# Reading a nanobody interface on a phasin family protein

The target is a Bacteroidales phasin family protein, or possibly one domain of it: MANKREFKKYVEAVGASACEAMMSTYYNVDGVNKDSIAKSIELTLGAVGAAKSNADVTFDKGVKAFAGLKEYSVAKNKFYKKLFVKIKEDFFNSIDEAIKLFNSAIPAEVKEQYKNAVAE

The starting binder is a nanobody (VHH): QLQLVESGGGLVQAGGSLRLSCTASGRTNYMGWFRQGPGKEREFVALILWSSGRTYYADSVKGRFTISRDNAKNTLYLQMNSLKSEDTAVYYCAAKPAHWYLERYQEYWGKGTRVTVSS

A model of the two together, with the target as the first chain:
Amino acid sequence: MANKREFKKYVEAVGASACEAMMSTYYNVDGVNKDSIAKSIELTLGAVGAAKSNADVTFDKGVKAFAGLKEYSVAKNKFYKKLFVKIKEDFFNSIDEAIKLFNSAIPAEVKEQYKNAVAE
Amino acid sequence: QLQLVESGGGLVQAGGSLRLSCTASGRTNYMGWFRQGPGKEREFVALILWSSGRTYYADSVKGRFTISRDNAKNTLYLQMNSLKSEDTAVYYCAAKPAHWYLERYQEYWGKGTRVTVSS
């Protein structure tokens, strides 16, 4: 399905963006907790993997469970809308968890320098 | 609050080209394009990581659309070639601010620009 495939590419891009920032900090910023950054990368990759796996869940009722094709299509569409709302929520909550760990790995004075450098 | 202003939409015949622009009010970690066609859900089109320039494309547009950026202007572009009627949609710019690591994850969205491809 094009919608499922496009969602997977999107979460991969978001995860790659986060990992780029985390890896850059790991290698280029003194005074950071490298073990915590490595764990934040692991959490980020895990969130991407889980979102992609959950996107493969399918509607498990057939047409004969409904009065007709219209009712089946409505129920099926409602199922997938709710499913992708949930998958997105879970994905971004997991990304927030990884971000919290990443931020905790960076000393406060380093965060202020980094913040100022990107805010311009 | 990061603000995004799109432009460049319009009416074009199938096989034609359009170039969309999106200017951000501040620095971004990534920017991208999404679209919503008639009766369809919003879908991913393309995204560029701001620092590295790495790009991602939906299969339906790969080879026809090119995403790019102008770092000095904080401006994102989408060059759309070989347009098809299926490309008819409202195109939305989306971005994540450069300092998103200090806040809850949140993307910002423009108001959208309409692209109509006639056959």

The site is mostly helical. Target Val14, Ala18, Phe92, Ile95, Ile99 and Phe102 offer a nonpolar surface, accompanied by Tyr10, Ser17, Tyr114 and charged residues such as Arg5, Lys9 and Glu20. Numbering runs sequentially along each chain, without an antibody scheme.

All structures and outcomes here are computed, so real binding may differ. Each mutant is built on the baseline, the best design so far, and compared with it.

## The nonpolar surface and its surroundings

What does Y105F, which removes a hydroxyl from the binder's CDR3 loop, do?

Prediction: The mutant ranks better and becomes the baseline. Like the tyrosine, Phe105 rests against target Val14, Phe92 and Ile95 and forms a backbone hydrogen bond to Asp96. Binder Tyr30 also gains contact with target Val14. A plain aromatic ring probably suits these nonpolar neighbours better.

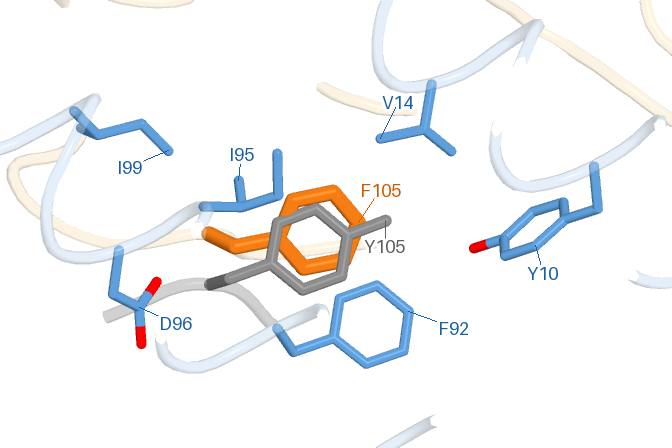
Y105F near target Val14, Phe92 and Ile95, with the old side chain gray, the new one orange and target residues blue. Each close-up shows one of several predicted models, with close polar atoms joined by dashes; some don't hold up in repeat predictions, and the text doesn't count them.

How does Y30T fare together with R104Q?

Prediction: It ranks far worse. In the baseline, binder Tyr30 lies against target Val14 and Ser17, while binder Arg104 only grazes target Asp96 and Ile99. The mutant cannot be placed reliably, so its contacts cannot tell us which mutation matters.

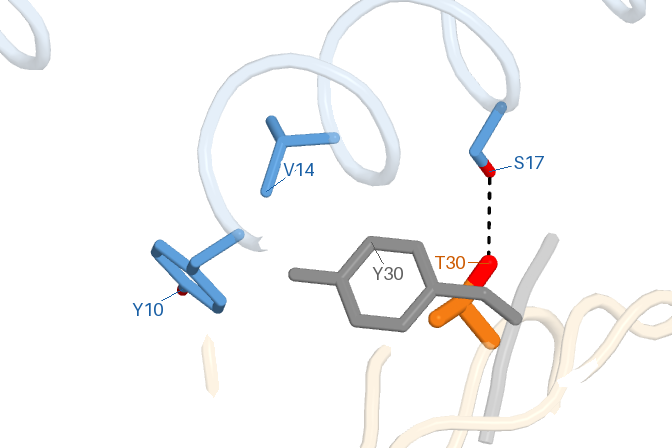
Y30T beside target Tyr10, Val14 and Ser17.

What if N29F adds a ring while Y101R removes one?

Prediction: The pair is predicted to be very damaging. Beforehand, binder Asn29 touches target Ser17, and binder Tyr101 touches target Tyr114. Extra bulk or the new charge could be responsible, but no dependable model of the complex emerges.

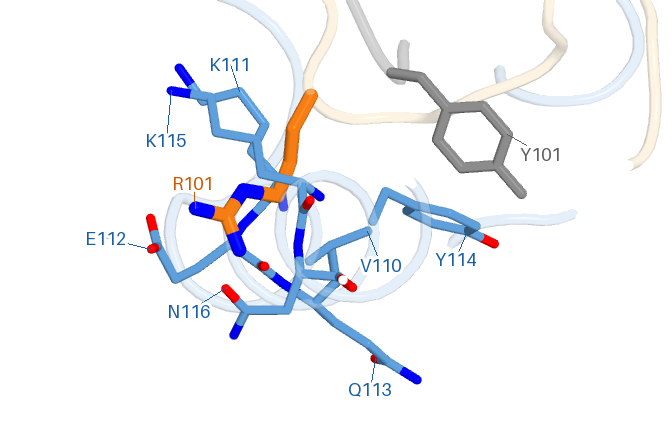
Y101R, overlaid on the earlier design's pose, near target Lys111, Tyr114 and Lys115.

## Around target Ser17 and Tyr114

What follows from combining L49V with H99P?

Prediction: This is predicted to boost binding greatly, and both mutations join the baseline. Binder Leu49 touches target Ala16 and Ser17, whereas valine touches only Ser17. Binder Pro99 settles against target Tyr114, where histidine has no stable partner. Binder Asn29 gains a backbone hydrogen bond to target Ser17, and binder Phe44 meets target Glu6 and Tyr10. Proline may steady CDR3, though this pair cannot apportion the credit.

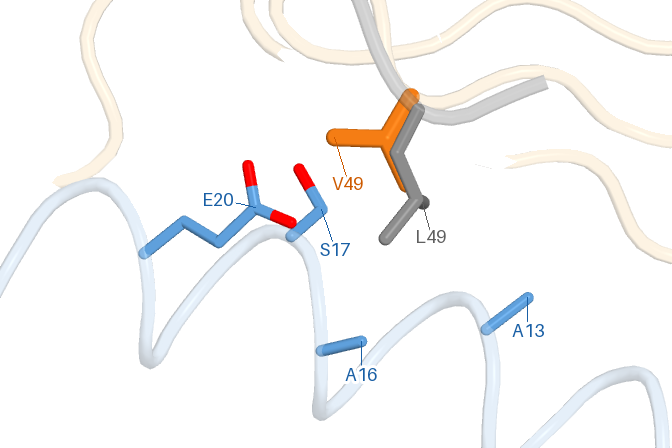
L49V beside target Ala13, Ala16, Ser17 and Glu20.

How do tyrosines serve in CDR3, through W100Y and F105Y?

Prediction: The mutant ranks far worse. Binder Trp100 spans target Val14, Ser17, Ala18, Ala21, Ile99 and Phe102, and hydrogen bonds to Ser17. Of these, Tyr100 retains only Phe102, while binder Tyr105 loses target Val14. The smaller ring at 100 plausibly cannot cover the same surface.

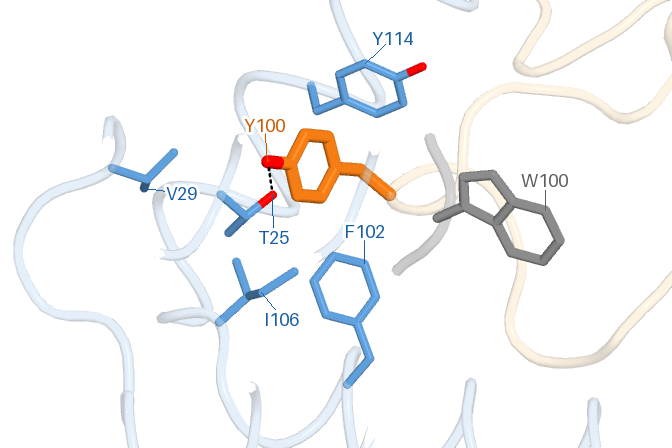
W100Y, with the old binder overlaid on the new pose, near target Phe102, Ile106 and Tyr114.

What about introducing leucines with N29L and V49L?

Prediction: Together they are predicted to impair binding severely. Both binder positions meet target Ser17 in the baseline, Asn29 by a backbone hydrogen bond and Val49 by packing. The mutant's position on the target is too uncertain to show what replaces these contacts.

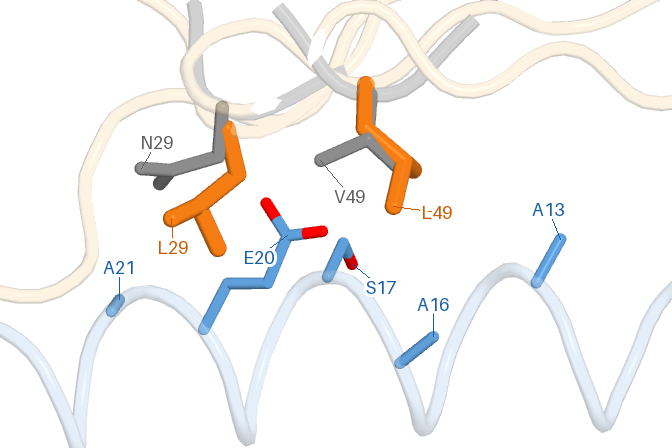
V49L and N29L around target Ala16, Ser17 and Glu20.

What does P99N do alone?

Prediction: It ranks far worse. Binder Asn99 keeps proline's contact with target Tyr114, hydrogen bonds to its backbone and reaches Val118. Yet hydrogen bonding around target Ser17 rearranges, and binder Phe44 leaves target Glu6. Loop shape may matter more here than added local contacts.

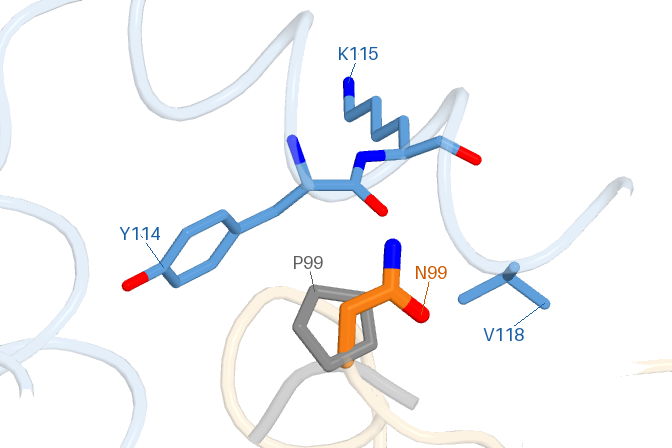
P99N beside target Tyr114, Lys115 and Val118.

## CDR3 near target Asn103, and the CDR2 region

How does V49I combine with Y101P?

Prediction: The pair is predicted to diminish binding. Binder Ile49 adds target Ala16 and Glu20 to valine's Ser17 contact. Binder Tyr101 lies against target Phe102, Ile106 and Lys111, with a backbone hydrogen bond to Asn103, whereas proline merely brushes Ile99 and Phe102. Binder Leu102 takes over the Asn103 bond, but Trp100 loses its hydrogen bonding to target Ser17, suggesting a shifted loop.

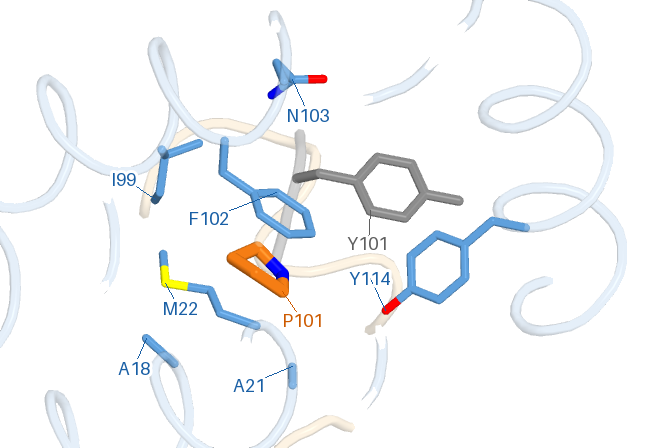
Y101P near target Ile99, Phe102 and Asn103.

What happens when Y101D and L102F move the aromatic ring one position along?

Prediction: This ranks far worse. Binder Asp101 keeps the backbone hydrogen bond to target Asn103 but loses the tyrosine's packing. The new binder phenylalanine bonds through its backbone to Asn103, which leucine only grazes. Its ring apparently does not replace the lost one.

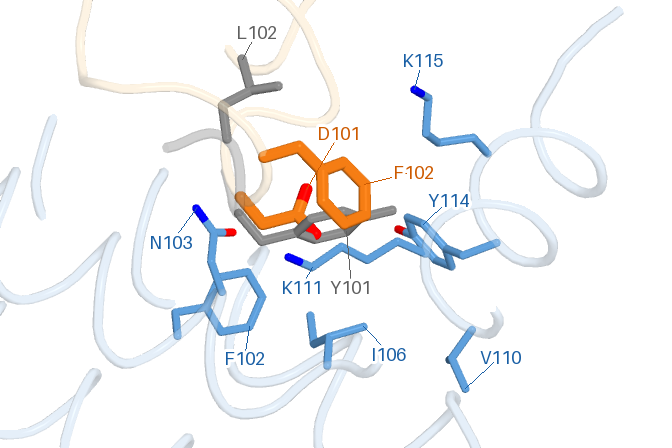
Y101D and L102F near target Phe102, Asn103, Ile106 and Lys111.

Where does Y56G with E103F land?

Prediction: It ranks far worse than the baseline. Glycine removes the binder ring that covers target Glu12 and Ala13, while binder Glu103 has only a faint contact with target Ile99 to lose. Lost packing is a reasonable guess, but the mutant has no trustworthy placement.

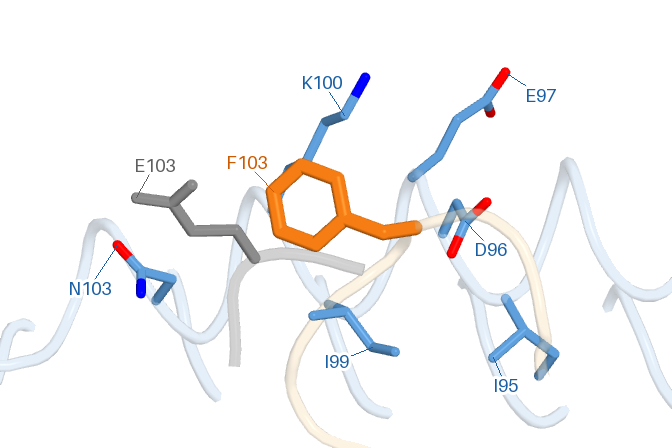
E103F, overlaid on the earlier design's pose, near target Asp96, Ile99 and Lys100.

## Along target Val14, Ser17 and Glu20

What is the effect of Y30V in CDR1?

Prediction: It is predicted to be highly damaging. Binder Tyr30 covers target Val14 and Ser17, and with valine the complex is no longer modelled reliably. A short, branched side chain may lack the reach, which would also fit the mutant carrying Y30T.

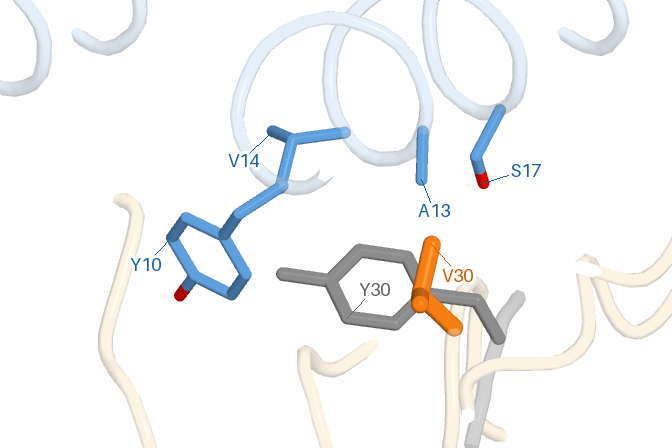
Y30V beside target Tyr10, Val14 and Ser17.

What does adding a negative charge with S52E do?

Prediction: It is predicted to be tolerated, ranking about the same, and the baseline keeps serine. Binder Ser52 hydrogen bonds to target Glu20, whereas glutamate puts a like charge beside it. The contacts do not explain why this costs so little.

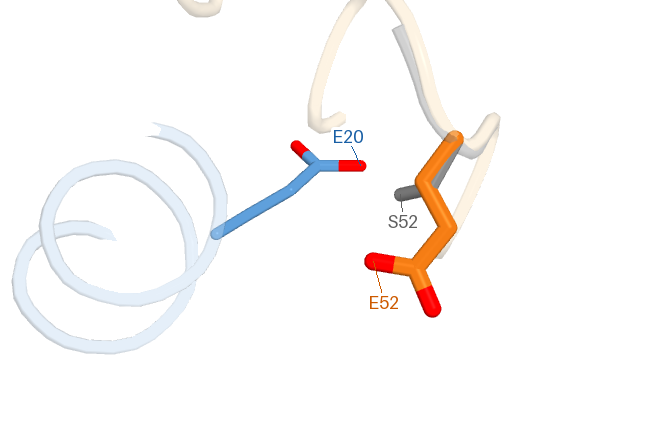
S52E beside target Glu20.

## CDR3 between target Ala21 and Tyr114

How does W100L fare alongside F105Y?

Prediction: The mutant is predicted to diminish binding sharply. Binder Leu100 keeps target Ala18, Ala21, Ile99 and Phe102, but loses Val14 and all contact with Ser17. Binder Tyr105 loses target Val14, Phe92 and the bond to Asp96. Hydrophobicity alone may be insufficient at 100, though either mutation could contribute.

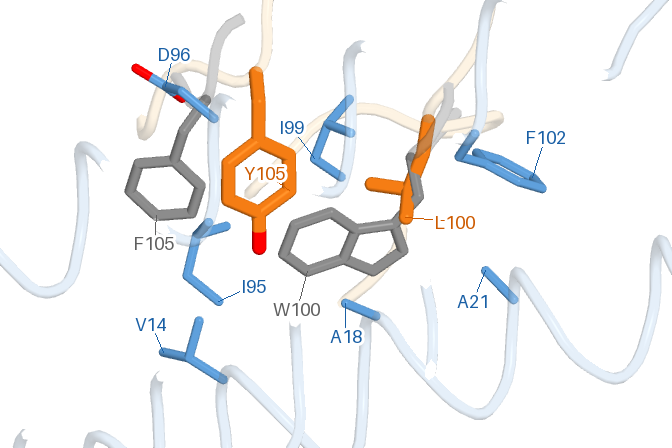
W100L and F105Y among target Val14, Ala18, Ile95, Ile99 and Phe102.

What if A98Y and W100V redistribute the loop's bulk?

Prediction: The result ranks far worse. Binder Ala98 skims target Tyr114, while tyrosine there meets Ala21. Binder Val100 makes only glancing contacts in place of tryptophan's broad packing and hydrogen bonds, a loss the new ring seems unable to offset.

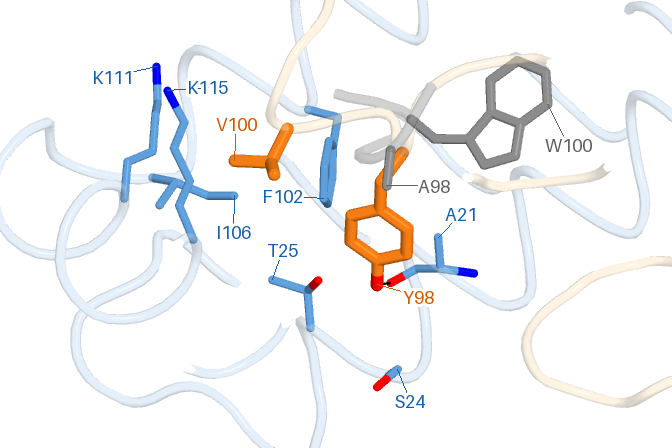
W100V and A98Y, with the old binder overlaid on the new pose, near target Ala21, Phe102 and Ile106.

How does the interface respond to P99M?

Prediction: Methionine is predicted to impair binding greatly. It loses proline's contact with target Tyr114 and finds no steady substitute. Binder Asn29 also loses its backbone bond to target Ser17, and binder Trp100 leaves target Val14. As with P99N, proline's constrained backbone may be what is missing.

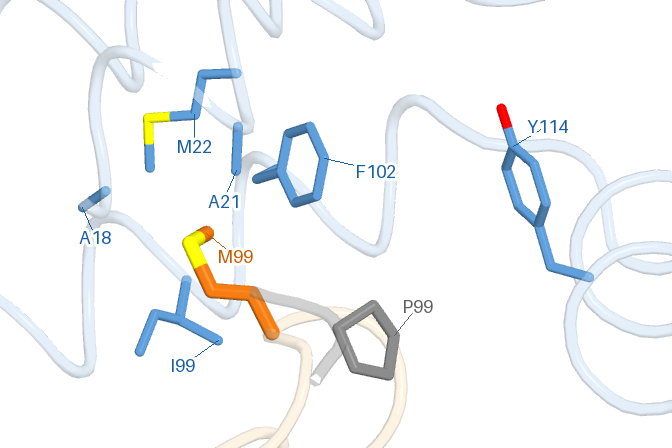
P99M near target Ala21, Phe102 and Tyr114.

## Target Glu20, Tyr10 and Phe92

What comes of S51N with S52G in CDR2?

Prediction: The pair ranks far worse. Binder position 51 scarcely reaches target Glu20 either way, and glycine removes Ser52's hydrogen bond to it. Since S52E also loses that bond and is tolerated, the contacts fall short of an explanation. Added loop flexibility is one possibility.

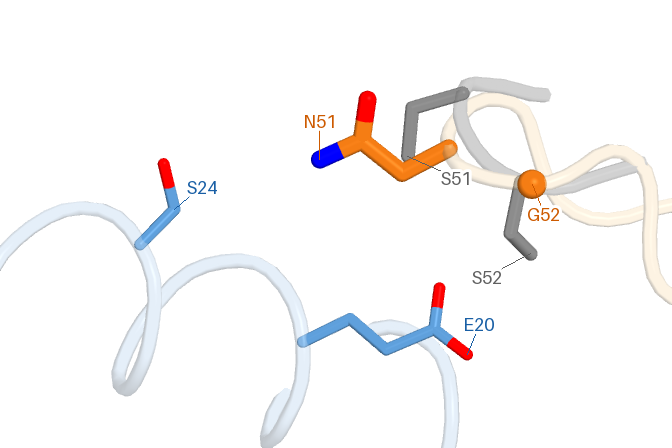
S51N and S52G near target Glu20 and Ser24.

What does E107F, exchanging a charge for a ring, do?

Prediction: It is predicted to be severely damaging. Binder Glu107 both lies against target Tyr10 and hydrogen bonds to it. Phenylalanine's side chain cannot form that bond, a plausible cause, although the mutant's placement is too uncertain to check.

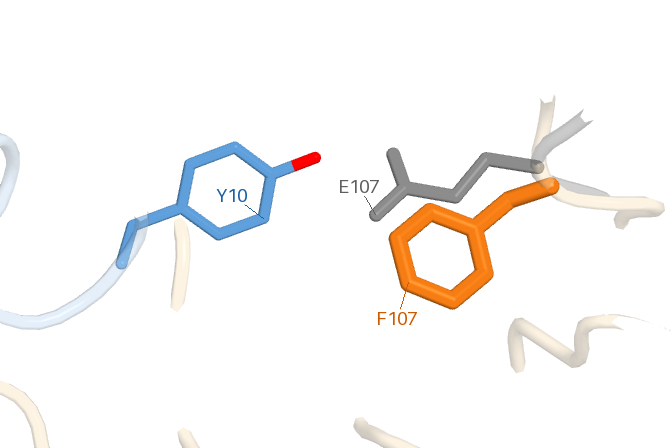
E107F beside target Tyr10.

What does F105Y do by itself?

Prediction: It ranks worse. Binder Tyr105 keeps phenylalanine's contacts and adds packing against target Asp96, while binder Tyr56 loses target Glu12. In agreement with Y105F, the hydroxyl seems poorly suited to this largely nonpolar patch.

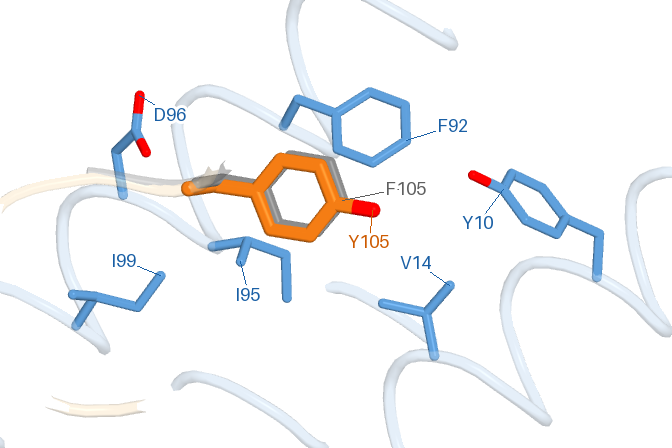
F105Y among target Val14, Phe92, Ile95, Asp96 and Ile99.

## The whole interface

The best design carries L49V, H99P and Y105F, ranks far better than the start, and has a confidently predicted interface: QLQLVESGGGLVQAGGSLRLSCTASGRTNYMGWFRQGPGKEREFVALIVWSSGRTYYADSVKGRFTISRDNAKNTLYLQMNSLKSEDTAVYYCAAKPAPWYLERFQEYWGKGTRVTVSS

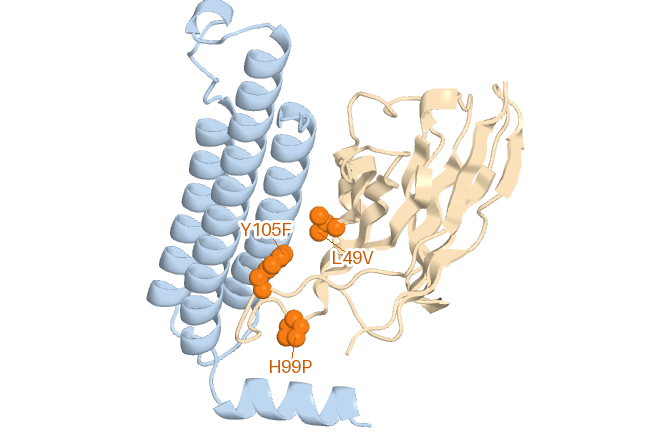
The final complex, with the target pale blue, the binder pale orange and side chains that differ from the start as orange spheres.

The predictions favor a binder whose CDR3 covers the target's nonpolar surface with aromatic rings. Binder Trp100 bridges from target Val14 and Ser17 to Ile99 and Phe102, binder Tyr101 meets target Phe102 and Ile106, and binder Phe105 meets target Phe92 and Ile95. Single mutations support phenylalanine at 105, rigid proline at 99, the large Tyr30 ring and hydrogen-bonding Glu107. Support for Trp100, Tyr101, Asn29, compact Val49 and Tyr56 comes only from paired mutations. Binder Asp59 forms modelled salt bridges with target Arg5 and Lys9 but is never varied.

The predictions argue against shrinking the binder's contacting rings, replacing Pro99, adding a hydroxyl at 105 or putting phenylalanine at 107. Position 52 accepts serine or glutamate, but glycine there together with Asn51 is disfavored.